The binder in this review covers one face of a small, strand-rich domain, where a sheet offers leucines, alanines and a valine beside arginine, glutamine and glutamate, and the loops around it add small alanines, a glycine and two aspartates. That mix asks for close-fitting nonpolar side chains, with a few well-placed polar and charged partners. The target is a glycosyl hydrolases family 2 sugar binding domain-containing protein, and the sequence shown may be one domain of it. The binder is a nanobody. Every structure and every outcome described here was computed, not measured. Residues are numbered sequentially along each chain as shown, not by an antibody scheme.

Target sequence: MPEHWIRLRGGWEWQTGAADADVAIKRPVTLPIEWPVVGQAGPVRLLRRFGCPPIDPLRESLTLRLEKVPGLLAVQLNGHVLEGPLDETLTFRLAPESIGPLLAKNLLILEVDPTRATRPGETWGQIALIVDAPKRG

Starting nanobody sequence: QVQLQESGGGLVQSGGSLRLSCAASRNVRITFPVGWYRQAPGNQRELVASIRLSGRTNYVDSVKGRFTISRDIAENTVYLQMNSLNPEDTAVYYCKGDLVLEANLLDYWGKGTQVTVSS

Here is the predicted structure of the unmutated complex.
Amino acid sequence: MPEHWIRLRGGWEWQTGAADADVAIKRPVTLPIEWPVVGQAGPVRLLRRFGCPPIDPLRESLTLRLEKVPGLLAVQLNGHVLEGPLDETLTFRLAPESIGPLLAKNLLILEVDPTRATRPGETWGQIALIVDAPKRG
Amino acid sequence: QVQLQESGGGLVQSGGSLRLSCAASRNVRITFPVGWYRQAPGNQRELVASIRLSGRTNYVDSVKGRFTISRDIAENTVYLQMNSLNPEDTAVYYCKGDLVLEANLLDYWGKGTQVTVSS
């Protein structure tokens, strides 16, 4: 019950052509989005910077939740690859022992296969941070 | 200081093998994609192989079946295994990738490592 959702809607950057070309196409996007029907051959990167939520690290935990993300290939936070089975709904506990402490500003990177992300009439990418206060035993 | 550093180049006979490494400084994390490029004298720098954050790889036709790009995320390193080398593979090899320093995304090229394949 005490969980709180911080939805990451605005502030995303869409990138194509990075690392494979000298010039990457970059534009702002808001999620969730109907994935554009575009003839992009390579993977798409979505970048989102976010500030550390005001949490009590002794009493609260933080998770990253991704829903409706067909074609998601990988998730990286502050340079750390978040491991786990990739599906259309994922959760990653953001534990300092695995990814280090959250910073004042953080960088979330998603890699997406555009050919698998496009679904007519559906939006893509309901992404949130969940602050949860687990009960003490 | 932030940088990418290639190593593993050298002189090898035709038919031989080399393994190149591309490592980032300790205070940064490699993000992906990462590409290996090569440049022979008088030529433009060309992509040879790339690896994505997902681990998916891509190769140019001239190296398919002979070269393998791989990564070790824990060691913050990307490799290029080059087998069945021929003199046409002679070039300076560069790695290129994005680095994450805290929340900043920085685009870097390595300094290059020479590969020379004798006939």

In the starting model, CDR1 of the binder lay across the target's A18 and A19 through P33, and reached Q76 through T31. CDR2 ran along the strand residues L73, A74, Q76 and E111, with L53 and S54 at its center and R56 paired with the target's D113. In CDR3, D98 formed a salt bridge with the target's R45, while V100 sat against N78 and G79.

The first design carried R52Y, in CDR2. The arginine had rested against the target's P43 and E111. The computed entry for R52Y listed its effect on binding as favorable, by a large margin, and the replacement was carried forward. Y52 kept both neighbors and added A19, while the binder's R56 also settled more closely against D113. A plausible reading is that an uncharged aromatic ring suited the proline and alanine here better than a charged chain did, even with an acid close by.

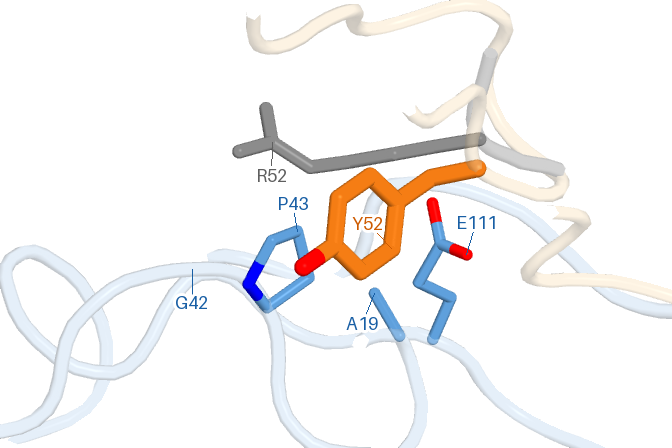
R52Y beside the target's A19, G42, P43 and E111, with the old side chain in gray, the new one in orange and the target's residues in blue. Throughout, dashed lines are the polar contacts of just the one model drawn; the text follows the consensus of the predictions, so the two can differ.

Next came T31A, in CDR1. The threonine had hydrogen-bonded to the target's Q76 and rested against I109. Introducing T31A was predicted to raise binding to the target, a plain gain, so the running best now held both Y52 and A31. The alanine itself made only faint contact with R45, Q76 and I109. However, the backbone of the neighboring I30 now hydrogen-bonded to Q76, and L53 and I73 of the binder both reached V81. The side-chain hydrogen bond was therefore lost but Q76 was not left without a partner, which may be why the smaller, nonpolar residue was tolerated so well.

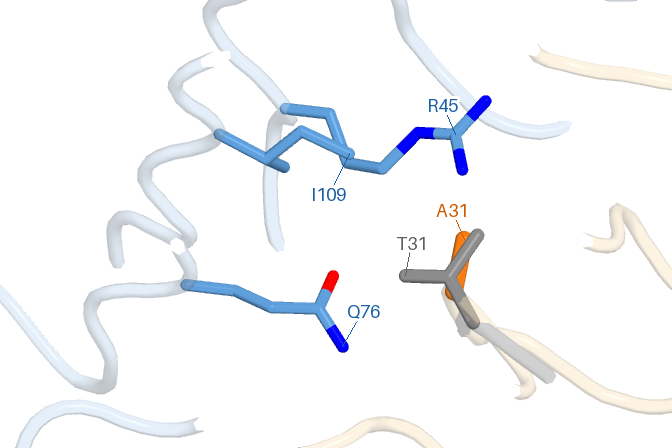
T31A near the target's R45, Q76 and I109.

The following design carried S54E, in CDR2. The serine lay against the target's L73 and hydrogen-bonded to E111 through both its backbone and its side chain. With S54E introduced, the predicted affinity of the binder for the target fell sharply, and the running best was unchanged. E54 kept L73 and the backbone hydrogen bond, but the side-chain bond to E111 gave way to two negative charges near each other. The longer side chain probably fitted poorly where serine had been compact, with the repulsion a possible added cost.

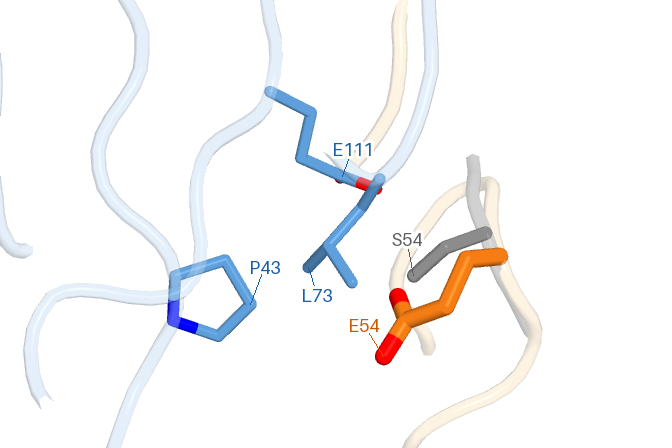
S54E next to the target's P43, L73 and E111.

R56D, also in CDR2, was then placed on the running best. The arginine had touched L73 and D113 and formed a salt bridge with D113, though it also sat near R116, which carries the same charge. Binding to the target was what was examined for the R56D variant, and the predicted result was parity with the running best; R56 stayed. The aspartate gave up the salt bridge and rested against P43 instead. Nearby, Y52 regained A19, and the hydrogen bond to Q76 passed from the backbone of I30 to that of A31. The salt bridge was probably worth little overall, since removing it cost nothing in the prediction.

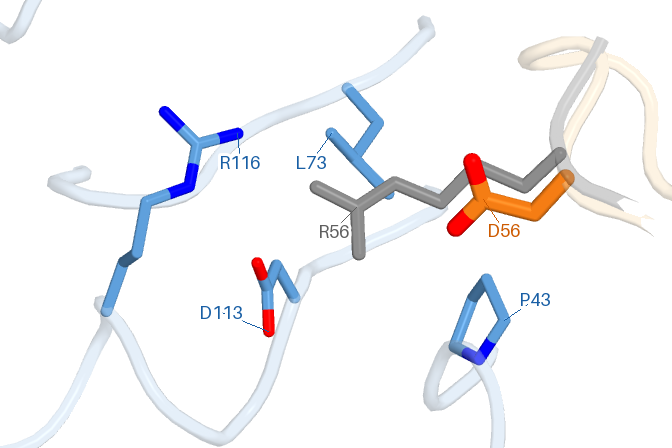
R56D with the target's P43, L73, D113 and R116.

In CDR3, V100P replaced a valine that sat against the target's N78 and G79. V100P appeared strongly detrimental to predicted binding, and the valine was kept. The model gave no placement of the variant reliable enough to read, so contacts cannot explain the loss. Valine and proline are both nonpolar and similar in size; the stiffness of proline's ring is one possible cause, but only an inference.

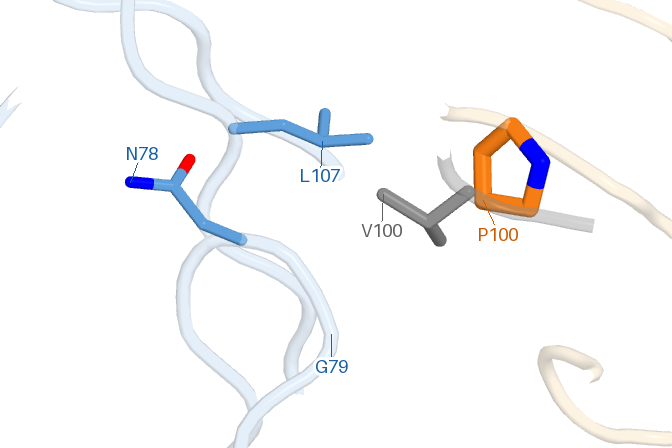
V100P laid onto the earlier design's pose, near the target's N78, G79 and L107.

Position 54 came up next with S54R, replacing the serine that touched L73 and held E111 by two hydrogen bonds. The predicted entry for S54R listed its effect on binding as unfavorable, and heavily so; the running best stood. R54 hydrogen-bonded to the backbone of L73, but its bonds to E111 were gone, as was the one from the backbone of the binder's L53. The binder's P33 also drew away from R45. Arginine has the opposite charge to E111, so repulsion cannot account for this result; the larger size of the side chain is the likelier reason.

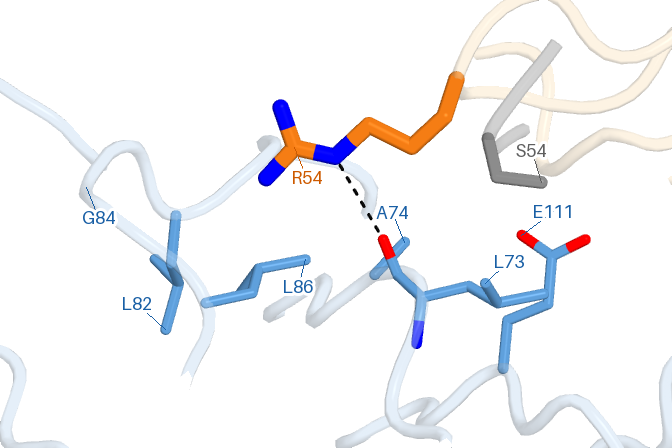
S54R among the target's L73, A74, L82, G84, L86 and E111.

Four replacements then arrived together: R56Q in CDR2, and D98S, V100S and L105F in CDR3. In the running best, R56 paired with D113, D98 with R45, V100 touched N78 and G79, and L105 lay against the target's L107. Introducing the four was predicted to lower binding to the target by a large margin, and none was kept. Q56 moved to P43, while S98 and S100 had no lasting contact with the target. F105 held L107, added N78 and gained a backbone hydrogen bond to R49. Losing the charged pair at R45 and the nonpolar contact at position 100 are both plausible causes, but the combination does not separate them.

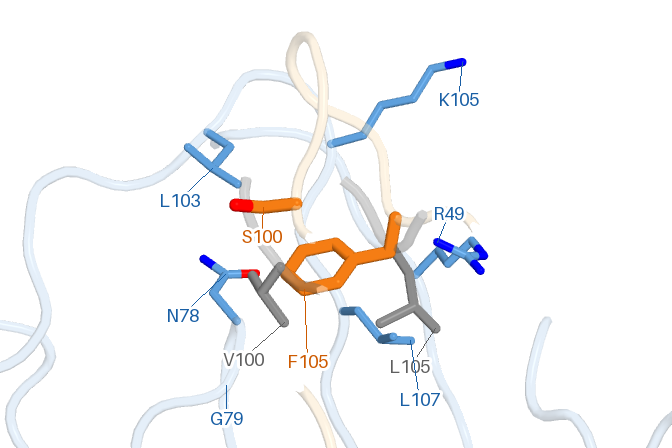
L105F and V100S, with the old binder laid onto the new pose, around the target's R49, N78, G79, L103, K105 and L107.

Another set of four followed: V28F and F32W in CDR1, N58D in CDR2 and A103G in CDR3. V28 and N58 had no lasting contact with the target, F32 hydrogen-bonded to R45 through its backbone, and A103 rested against N106. With these four introduced, the predicted affinity of the binder for the target rose, a plain gain, and all four joined the running best. F28 and D58 still made no lasting contact, W32 kept the backbone bond to R45, and G103 only grazed its neighbors. Elsewhere, R29 gained a hydrogen bond to the backbone of G79, Y37 gained one to the backbone of A21, and Y52 touched A19, while L53 and I73 let go of V81. The new hydrogen bonds may have helped, but no single replacement can be credited.

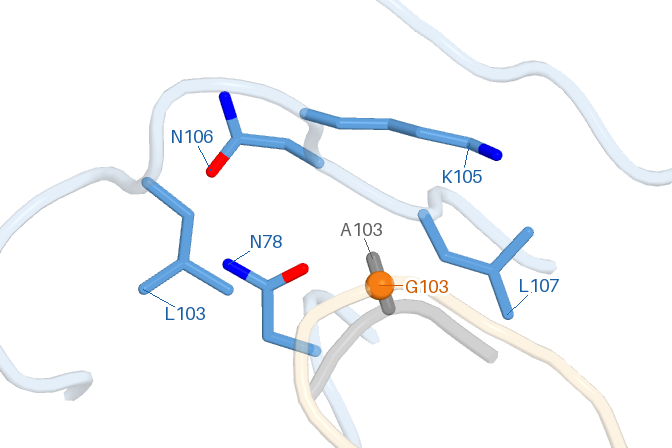
A103G near the target's N78, L103, K105, N106 and L107.

On this updated background, the next design carried N104D, in CDR3, where the asparagine hydrogen-bonded to the target's K105. Binding to the target was what was examined for the N104D variant, and the predicted result was parity with the running best, which kept N104. D104 formed a salt bridge with the same lysine. The neutral polar partner and the charged one were apparently worth about the same here.

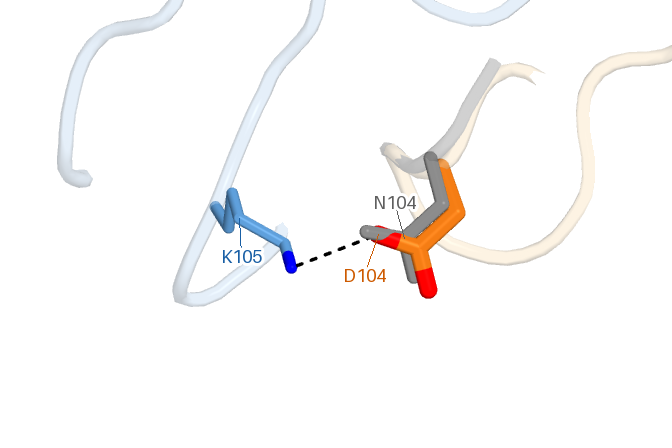
N104D facing the target's K105.

S54E was then introduced a second time, now with W32, G103 and their companions in place. The serine still touched L73 and made both hydrogen bonds to E111. S54E appeared strongly detrimental to predicted binding on this background too, and the serine remained. E54 kept L73 but lost both bonds to E111, and L53 of the binder lost its own backbone bond and its contact there. As before, a larger side chain bearing a charge that E111 repels is the likely problem.

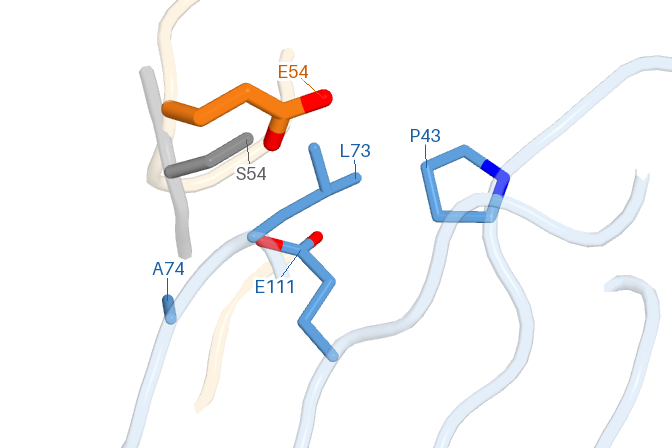
S54E on the updated background, beside the target's P43, L73, A74 and E111.

The next design combined L53A in CDR2 with D98G, G103S and L105F in CDR3. L53 had covered A74, V75, Q76 and E111 and hydrogen-bonded to E111 through its backbone; D98 held R45, G103 made only slight contacts, and L105 lay against L107. The predicted entry for this combination listed its effect on binding as unfavorable, by a wide margin, and nothing was carried forward. A53 kept the backbone bond but touched only Q76, and G98 left R45 without its charged partner. S103 met K105, and F105 reached the target's L47 as well as L107. The smaller side chain at 53 and the missing charge at 98 are both reasonable suspects, though the set cannot rank them.

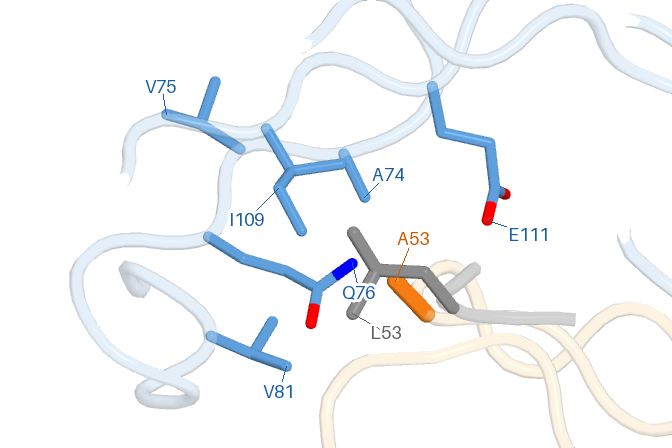
L53A over the target's A74, V75, Q76, V81, I109 and E111.

Four more replacements came as a group: W32T and P33E in CDR1, Y52H in CDR2 and E102W in CDR3. W32 offered its backbone to R45, P33 covered A18, A19 and R45, Y52 lay against A19, P43 and E111, and E102 had only glancing contact with L103 and K105. Introducing this group was predicted to lower binding to the target severely, and the running best was unchanged. No trustworthy placement came out of the model, so the contacts do not show which replacement did the damage.

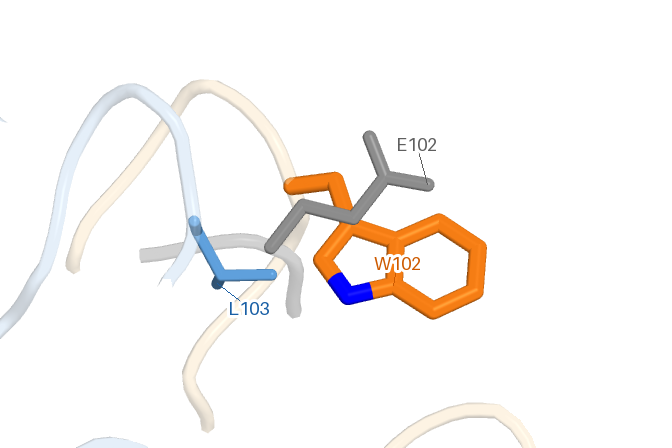
E102W laid onto the earlier design's pose, near the target's L103.

S54Q came next, replacing the same serine with its contact to L73 and its paired hydrogen bonds to E111. With S54Q introduced, the predicted affinity of the binder for the target fell by a large amount, and S54 was retained. Q54 hydrogen-bonded to the backbone of L73 and touched A74, but E111 lost its bonds from both position 54 and the backbone of L53. Glutamine is polar and uncharged, so charge cannot be the cause here; its greater length probably is.

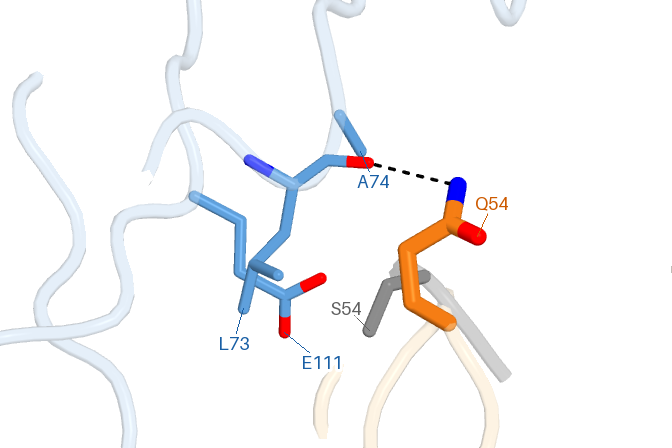
S54Q beside the target's L73, A74 and E111.

S54Y put an aromatic ring at the same position, where serine touched L73 and bonded twice to E111. Binding to the target was what was examined for the S54Y variant, and the predicted result was a large loss relative to the running best, which kept its serine. Y54 lay against P43 and L73, yet the hydrogen bonds to E111 disappeared, including the one from L53, and Y52 moved off E111. The extra nonpolar contact evidently did not make up for the bulk.

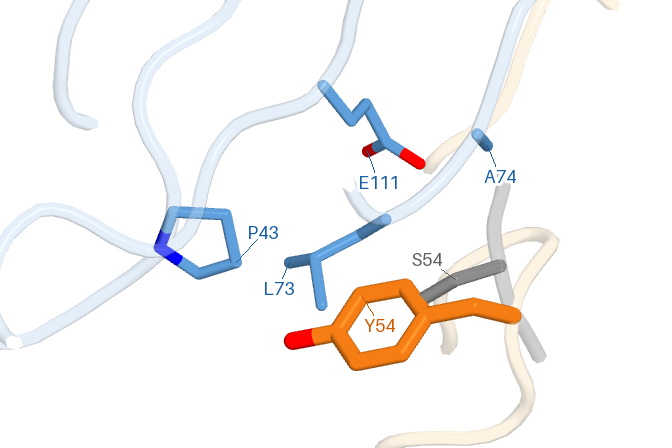
S54Y with the target's P43, L73, A74 and E111.

The next combination was W32Y in CDR1, Y52R and R56S in CDR2, and G103A in CDR3. At the outset W32 bonded to R45 through its backbone, Y52 touched A19, P43 and E111, and R56 and G103 made only light contacts. Together these replacements appeared detrimental to predicted binding, a plain loss, and none was adopted. Y32 kept the backbone bond, and R52 touched the same three target residues as the tyrosine. A103 met K105 and N106, while P33 lost A18 and R45, and Y37 lost its bond to the backbone of A19. Returning a charged chain to position 52 may have contributed, but the group leaves that open.

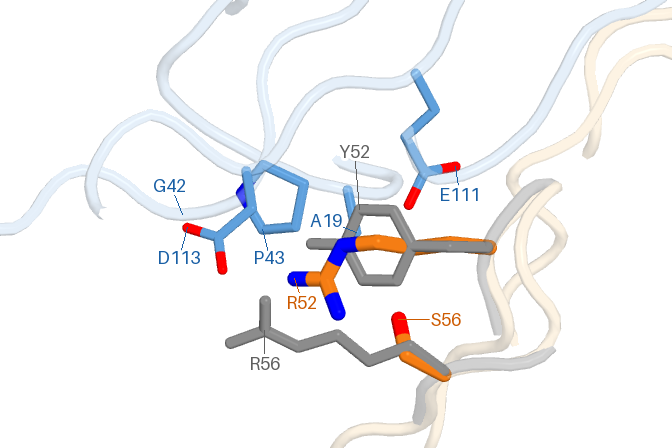
Y52R and R56S around the target's A19, G42, P43, E111 and D113.

L53V followed as a single replacement. The leucine covered A74, V75, Q76 and E111, with a backbone hydrogen bond to E111. The predicted entry for L53V listed its effect on binding as unfavorable, a plain loss, and the leucine stayed. V53 kept the backbone bond and E111 and touched V81, but no longer reached A74, V75 or Q76. Both residues are nonpolar, so the valine's smaller size is the likely reason.

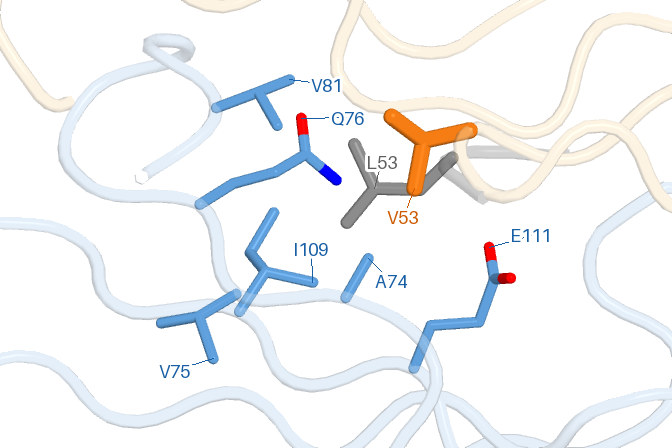
L53V above the target's A74, V75, Q76, V81, I109 and E111.

Then S50A, S54D and R56K in CDR2 were combined with G103E in CDR3. S50 had slight contact with A19, S54 held L73 and E111, R56 lightly met P43 and D113, and G103 brushed several residues around K105. Introducing the four was predicted to lower binding to the target by a large margin, and the running best stood. The model gave no dependable placement, so the contacts cannot assign the loss. Aspartate at 54 would bring a negative charge toward E111, which is one possible contributor.

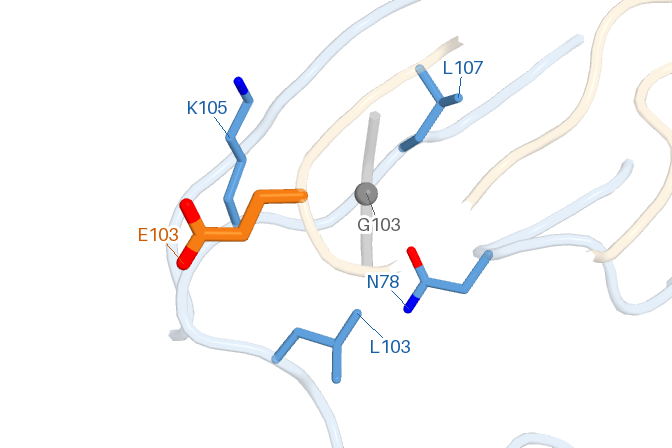
G103E laid onto the earlier design's pose, near the target's N78, L103, K105 and L107.

The overall best was therefore the design holding V28F, T31A, F32W, R52Y, N58D and A103G, predicted to bind far better than the starting nanobody.

Final nanobody sequence: QVQLQESGGGLVQSGGSLRLSCAASRNFRIAWPVGWYRQAPGNQRELVASIYLSGRTDYVDSVKGRFTISRDIAENTVYLQMNSLNPEDTAVYYCKGDLVLEGNLLDYWGKGTQVTVSS

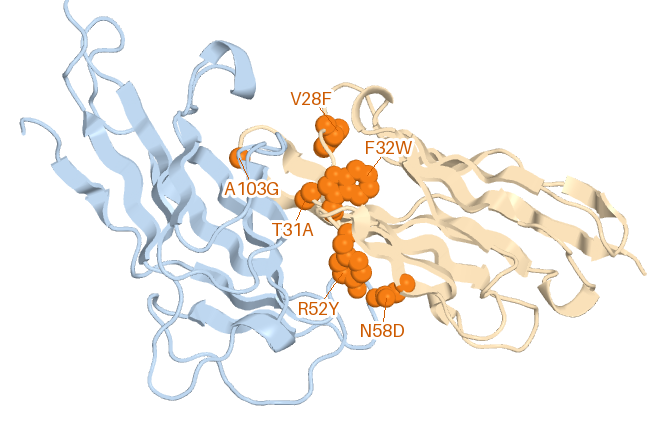
The whole final complex, with the target in pale blue, the binder in pale orange and the side chains that differ from the start as orange spheres.

For the next binder against this face, the predictions favor building around CDR2. Position 54 wants a small polar residue: serine touched L73 and bonded to E111, whereas glutamate, arginine, glutamine and tyrosine each brought a large predicted loss on their own. Since those four differ in charge and polarity, size is the common thread. Position 53 wants a full-sized nonpolar side chain, as leucine covers A74, V75 and Q76 and even valine fell short. Position 52 favors tyrosine over arginine against A19, P43 and E111; histidine there was seen only in a losing group.

In CDR1, alanine at 31 was favored over threonine, with the neighboring backbone serving Q76. P33 covers A18, A19 and R45, and tryptophan at 32 came in with a winning group, so its own share is unknown. The same doubt covers F28, D58 and G103.

In CDR3, an acid at 98 pairs with R45, and both groups that removed it lost badly, though other changes came with them. Position 100 favors valine, and proline should be avoided. Position 104 accepts asparagine or aspartate opposite K105. Leucine at 105 meets L107; phenylalanine appeared only in losing groups, so it remains unsettled. Position 56 is the freer spot: aspartate matched arginine there, so the salt bridge to D113 does not seem essential. Above all, the predictions favor keeping the S54 and L53 contacts with E111 intact and avoiding bulk beside them.